A methionine near the end of a helix marked the binding site on the target, a globin from Betaproteobacteria. Other nonpolar residues surrounded it, with basic side chains earlier in the helix and a short tail beyond. The binder was an antibody Fv. All structures and changes in binding described here were computed, and none was measured experimentally.

Target sequence: MSNIAQRLGREVIDTVSRQFYAQIRVHPRLAPIFAVVHDWPQHEAHISHFWWTVLGGDAYLDNQYNVARKHLDIGVTPALVDEWLALFEPVVRQHVVSPDADEWLRKARMIGQSIALMNTPLD

Starting design: VH: EVQLVESGAEVKKPGSSVKVSCKASGGDFYIYFISWVRQAPGQGLEWMGRIAPAFGMTRYAQKFQGRVTITADESTSTAYMELSSLRSEDTAVYYCARGTEETNLIAFSYWGQGTTVTVSS VL: QSALTQPASVSGSLGQSVTISCTGTSSDVGGLKYVSWYQQHPGKAPNLMIYDSNRASGVSNRFSGSKSGNTASLTISGLQAEDEADYYCSSLGLIISFVFGGGTKLTVL

The two are predicted to dock like this:
Amino acid sequence: MSNIAQRLGREVIDTVSRQFYAQIRVHPRLAPIFAVVHDWPQHEAHISHFWWTVLGGDAYLDNQYNVARKHLDIGVTPALVDEWLALFEPVVRQHVVSPDADEWLRKARMIGQSIALMNTPLD
Amino acid sequence: EVQLVESGAEVKKPGSSVKVSCKASGGDFYIYFISWVRQAPGQGLEWMGRIAPAFGMTRYAQKFQGRVTITADESTSTAYMELSSLRSEDTAVYYCARGTEETNLIAFSYWGQGTTVTVSS
Amino acid sequence: QSALTQPASVSGSLGQSVTISCTGTSSDVGGLKYVSWYQQHPGKAPNLMIYDSNRASGVSNRFSGSKSGNTASLTISGLQAEDEADYYCSSLGLIISFVFGGGTKLTVL
């Protein structure tokens, strides 16, 4: 049985992460959310590991970096999540073909929508 | 075939802490909110808090703020709930609960079997 | 304890219909957000019946949910002995927090 992580491999997922966060770092609305990041290669490695596990791969890093991911939701709005997804989709599609790209983006949209609702007053 | 399997029953003394685990199967652990709900004997359901495992984001009910900590271990697909400074009133069955893709944000489609925690001196 | 008020008990005869209410008591205009209903038999975990007026997968069409103003309702038609259980409503709070009603014991006569 193969999963998306195994089909893509770590190198493809790493490349998507690096290219995406290169865009994040210069994005006027998204870059401030990541102001607490001091070691971008380390941050990118943990984000690659996150996607690896979301896509079905077995963990290969220690899981102590949930604190860094918690800081991602500070200041996050529905509009910021929409902008985040708009940057992410083209990067994924540059490196990954359907149907795997579609499934990766579906999971990303579901996670993003959950975060947006978590930061939105219902009233 | 999503399953939520909780750790076994616990007997605790007042003032101590308890940590209950909830192992999720059926895939996609990172996508779904995991909530903790308790029920004291003869009482109603009481939501304690939840975690979004993807980013470790938590929210706790005001009643438990300061005493409850919910965490997730991505490598084992396991959520944890730790309740500190236990009192006899904390004697209850503790459930973990999760939605489907459709109910993830609004309701609990899947429930663990419940973990009985008894606090007695 | 709860912003959601349910009657402590309701009863109905086999084959009839009953309605269990769930009323928001907060100052929220427009009332309840994403109301869900759970059935719980003694010694068992709760079972989701209704979420936002939709039936959960595998739930009989005898169960229906509705909302008007600050009151949500669970209606059970064609009552059967197995429907005797505790029923809880829930509502979504701010930033994906939840609250349950106090519960309603349904007795089938």

Numbering is sequential along each chain and follows no antibody scheme. Binder residues are marked heavy-chain or light-chain. Each trial was built on and compared with the working design, the best ranked up to that point.

## Trial 1

Heavy-chain Y30N, F55D and G56E were combined. The tyrosine had hydrogen-bonded to target T53 and rested against V54, the phenylalanine had contacted target L72, I111 and I115, and the glycine had no steady partner. The variant ranked worse than the starting design and could not be placed reliably on the target. Putting a carboxylate against a nonpolar patch was one plausible cause.

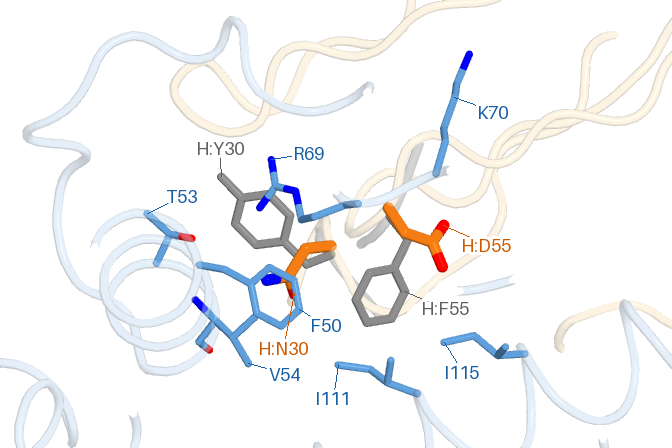
Heavy-chain F55D and Y30N are overlaid on the earlier pose near target T53, V54, I111 and I115, with old side chains gray, new ones orange and target residues blue. In every panel, a dashed line is a polar contact in that particular model; the description keeps to bonds found in a majority of the models.

## Trial 2

Heavy-chain D28L and G56K accompanied light-chain G93L. The aspartate had formed a salt bridge with target K107, and of the glycines only the light-chain one had brushed the target, at L122. The set was computed to be unfavorable. No dependable pose emerged, so blaming the removed charge pair remained conjecture.

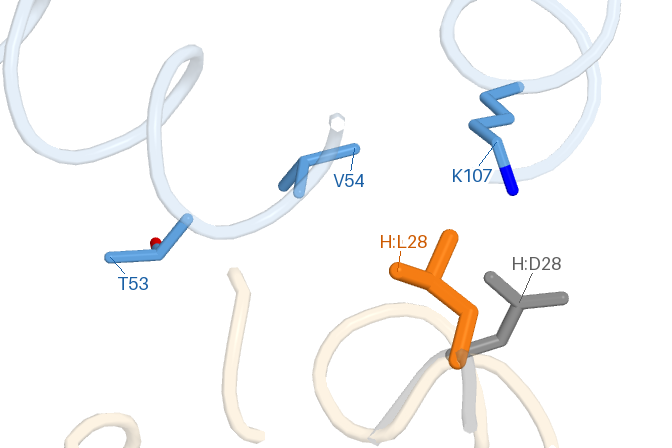
Heavy-chain D28L is overlaid on the earlier pose beside target T53, V54 and K107.

## Trial 3

Heavy-chain F55L replaced the CDR-H2 ring that lay against target L72, I111 and I115. It ranked better and entered the working design. Leucine contacted target A68, I115 and M118 and made a backbone hydrogen bond with target N66. A smaller, branched side chain probably fitted this patch more easily while keeping it nonpolar.

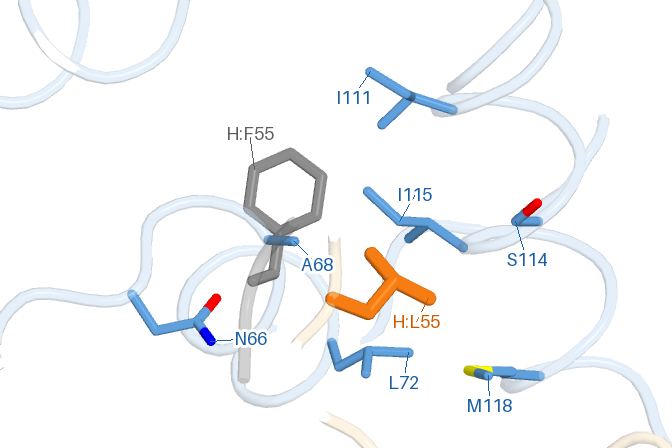
Heavy-chain F55L is shown among target N66, A68, L72, I111, I115 and M118.

## Trial 4

Light-chain I96G removed a CDR-L3 side chain that had pressed on target L117 and M118. The variant ranked far better and became the working design. Glycine hardly reached either residue, but heavy-chain F33, L55 and R59 gained contacts with target L117, I111 and M118, respectively, while some others lapsed. Isoleucine may have acted as a wedge that kept neighboring loops from settling.

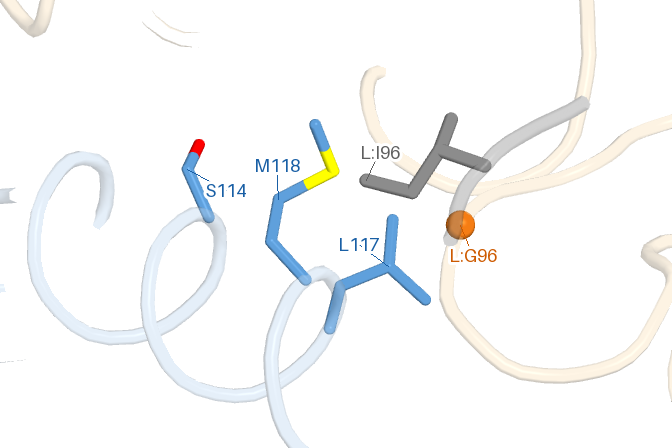
Light-chain I96G is shown beside target S114, L117 and M118.

## Trial 5

Heavy-chain Y32N exchanged a CDR-H1 tyrosine that leaned on target M110. The edit was predicted to be harmful and was dropped. Asparagine only grazed the methionine, for which its strongly polar amide may have been a poor neighbor.

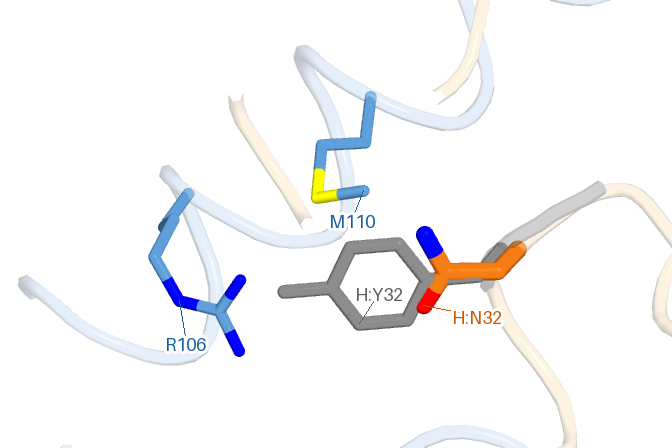
Heavy-chain Y32N is shown near target R106 and M110.

## Trial 6

Light-chain G96M placed a long, flexible side chain where glycine had skimmed target L117 and M118. It ranked far worse, and glycine stayed. Methionine contacted both residues as well as target T120, yet these added contacts brought no net benefit. As with isoleucine, bulk here probably hindered the seating of the wider interface.

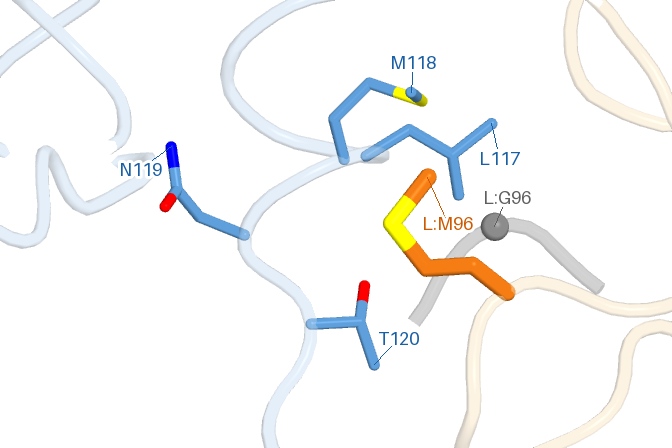
Light-chain G96M is shown with target L117, M118, N119 and T120.

## Trial 7

Heavy-chain Y30T and R50V were joined by light-chain L94K. In the working design, the tyrosine lightly touched target T53 and V54, the arginine grazed target L117, and the leucine had no steady contact. The combination was expected to reduce affinity. Lysine reached target L122, but neither threonine nor valine engaged, and heavy-chain F33, L55 and L105 each lost packing. The replaced residues may have supported the loops indirectly.

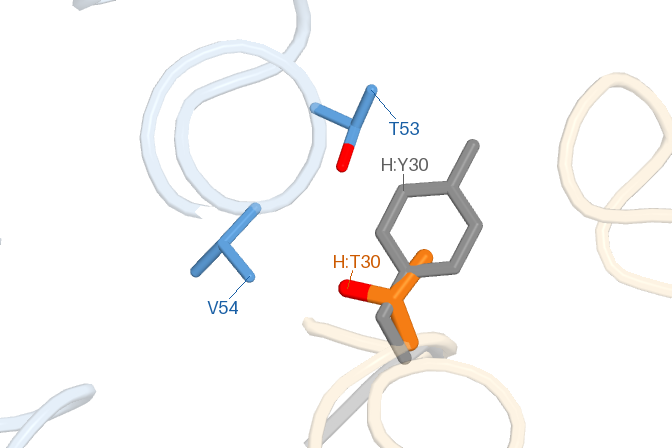
Heavy-chain Y30T is shown near target T53 and V54.

## Trial 8

This trial combined heavy-chain F33L and L105S with light-chain L92Y. The phenylalanine had covered target S114, L117 and M118, the heavy-chain leucine target Q113 and L117, and the light-chain leucine target L122. The result ranked worse. The new leucine merely brushed target S114, serine kept only target L117, and tyrosine found no stable partner. Thinner nonpolar coverage of the helix was a likely contributor.

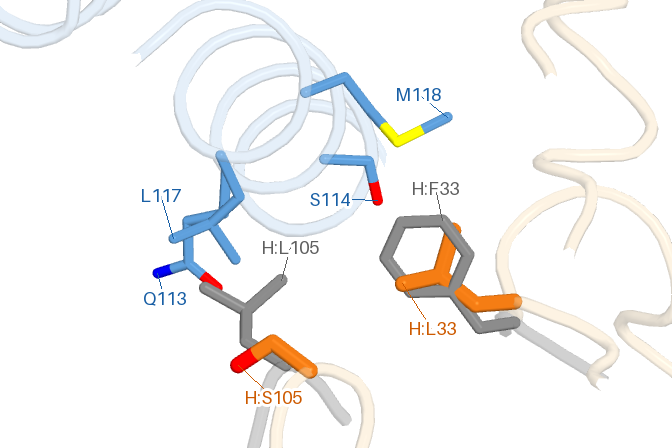
Heavy-chain F33L and L105S are shown against target Q113, S114, L117 and M118.

## Trial 9

Heavy-chain F33H and E101W came with light-chain I95S. They replaced the ring over target S114, L117 and M118, a glutamate that touched target M110 and paired with R106, and an isoleucine on target P121. Together they were computed to be unfavorable. Histidine hydrogen-bonded to target S114 but lost L117, tryptophan met target R106 without a salt bridge, and serine skimmed the tail. The new polar contacts apparently did not repay the lost charge pairing and packing.

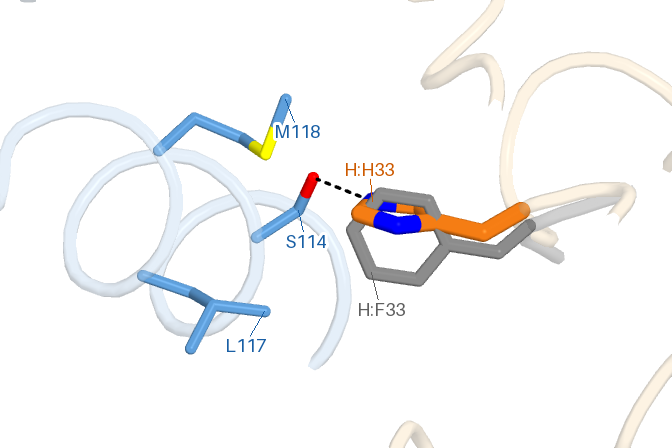
Heavy-chain F33H is shown with target S114, L117 and M118.

## Trial 10

Heavy-chain F33H and M57Y were tried with light-chain G96S. The phenylalanine had spanned target S114, L117 and M118, the methionine had rested on target M118, and the glycine had lain just within reach of target L117 and M118. This variant was predicted to bind less well. Histidine again hydrogen-bonded to target S114, tyrosine added target L72, and serine met target M118, which heavy-chain R59 released. Crowding there or loss of the phenyl ring could have been responsible.

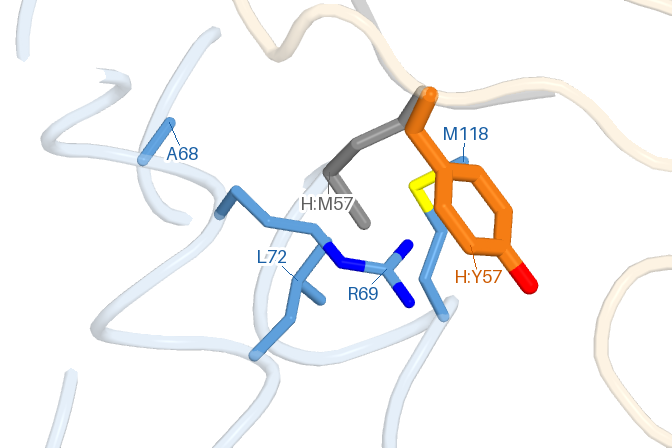
Heavy-chain M57Y is shown among target A68, R69, L72 and M118.

## Trial 11

The edits were heavy-chain I31E and Y32I and light-chain I95V. The original residues had contacted, in turn, target K107, M110 and I111; target M110; and target P121. The variant ranked worse. Its pose shifted, leaving glutamate without a steady contact, the new isoleucine on target M110 and valine grazing target M118. A charge was probably ill suited to the largely nonpolar seat of heavy-chain I31, although that edit was not tested alone.

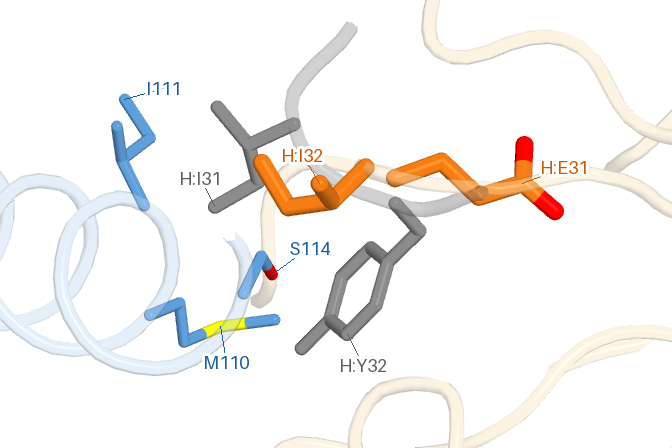
Heavy-chain I31E and Y32I are shown near target M110, I111 and S114, with the old binder overlaid on the new pose.

## Trial 12

Heavy-chain A54W enlarged a CDR-H2 residue that had just reached target F50. The edit was predicted to be harmful. Tryptophan contacted target F50, A68, I111, S114 and I115, but the pose shifted, heavy-chain D28 lost a salt bridge with target R106, and heavy-chain F33 and L55 lost packing. The indole seemed to make room at its neighbors' expense.

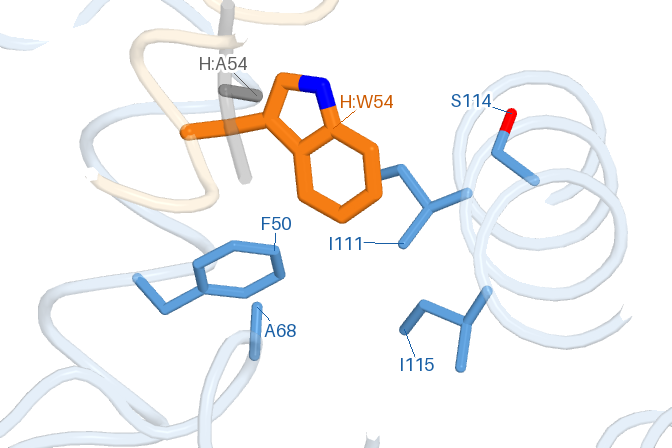
Heavy-chain A54W is shown among target F50, A68, I111, S114 and I115.

## Trial 13

Heavy-chain A52L was combined with light-chain L94S and I95Y. Of the old residues, only the isoleucine had a steady partner, target P121. The set was predicted to be helpful and was carried forward. The new leucine met target S114, and serine hydrogen-bonded to the backbone of target L122. Tyrosine lay along target M118 through P121, with a hydrogen bond between its backbone and that of target T120. Closer pairing with the tail and fuller coverage of the helix may both have contributed.

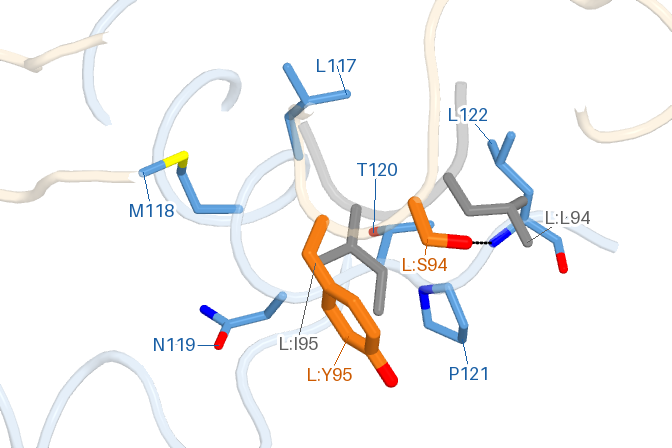
Light-chain I95Y and L94S are shown along target L117 through L122.

## Trial 14

Heavy-chain I31F, T58L and R59I were made together. The isoleucine had sat on target K107, M110 and I111, the threonine had brushed target M118, and the arginine had packed against that methionine and hydrogen-bonded to its backbone. The variant ranked far worse. Phenylalanine traded target M110 for V54, leucine made no steady contact, and the new isoleucine kept the packing without the hydrogen bond. Heavy-chain Y30, F33 and L52 also lost contacts, suggesting a broadly poorer fit.

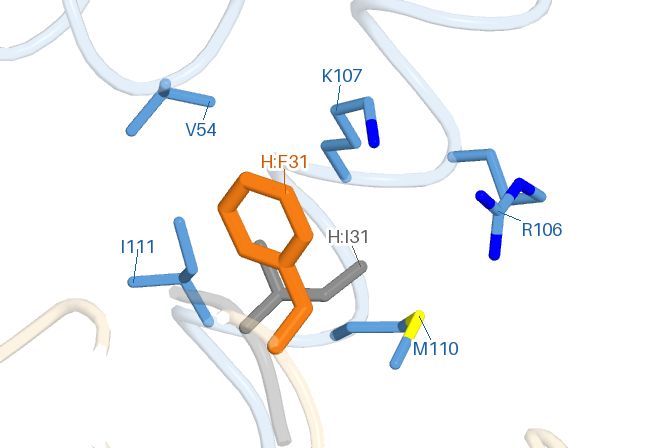
Heavy-chain I31F is shown with target V54, K107, M110 and I111.

## Trial 15

Heavy-chain Y32T shortened the side chain resting on target M110. It was predicted to be harmless but offered no clear gain and was not kept. Threonine scarcely touched the methionine, while heavy-chain Y30 gained a hydrogen bond to target T53, and heavy-chain L55 and M57 reached target A68. These gains, or the changed working design, may explain why threonine was tolerated where asparagine was not.

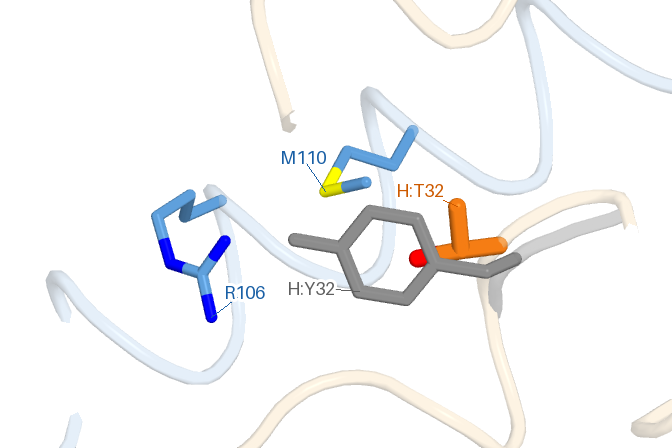
Heavy-chain Y32T is shown near target R106 and M110.

## Trial 16

Light-chain G30R added a positive charge in CDR-L1, where glycine had skirted target L122 and D123. The ranking was essentially unchanged, and glycine was retained. Arginine stayed just as peripheral and formed no salt bridge, probably remaining in solvent.

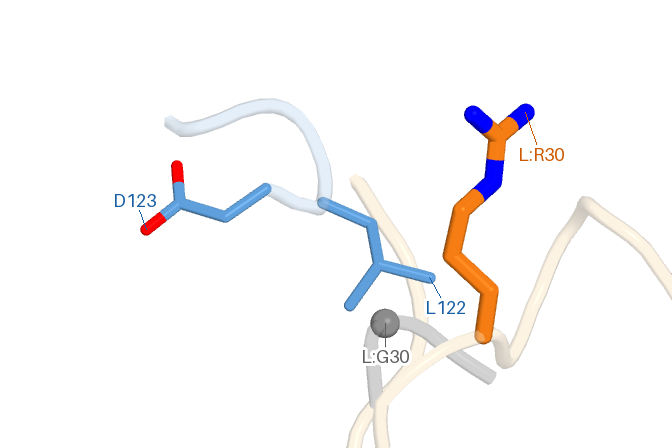
Light-chain G30R is shown beside target L122 and D123.

## What the predictions favored

The best design came from trial 13 and ranked far better than the start. It carried heavy-chain A52L and F55L and light-chain L94S, I95Y and I96G.

Final design: VH: EVQLVESGAEVKKPGSSVKVSCKASGGDFYIYFISWVRQAPGQGLEWMGRILPALGMTRYAQKFQGRVTITADESTSTAYMELSSLRSEDTAVYYCARGTEETNLIAFSYWGQGTTVTVSS VL: QSALTQPASVSGSLGQSVTISCTGTSSDVGGLKYVSWYQQHPGKAPNLMIYDSNRASGVSNRFSGSKSGNTASLTISGLQAEDEADYYCSSLGSYGSFVFGGGTKLTVL

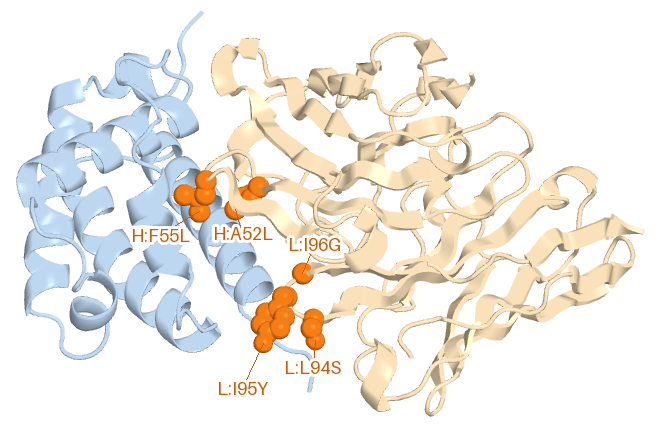
The final complex is shown with the target pale blue, the binder pale orange and side chains that differ from the start as orange spheres.

The predictions favored nonpolar coverage of the target helix from M110 to M118, supplied by heavy-chain I31, F33, L52, L55, M57 and L105. Acidic heavy-chain D28 and E101 met the basic patch of target R106 and K107, while heavy-chain R59 and N104 hydrogen-bonded to target M118 and S114, respectively. Light-chain S94, Y95 and G96 formed hydrogen bonds with the target backbone at the helix end and tail. Many of these positions were edited only in groups or not at all, so their individual worth remained uncertain.

The clearest preferences concerned size: glycine at light-chain 96, leucine over phenylalanine at heavy-chain 55, and alanine over tryptophan at heavy-chain 54. The predictions argued against bulk at these positions, even when it added contacts. Less directly, they disfavored acidic residues at heavy-chain 31 and 55, replacement of heavy-chain F33, and removal of the salt bridges.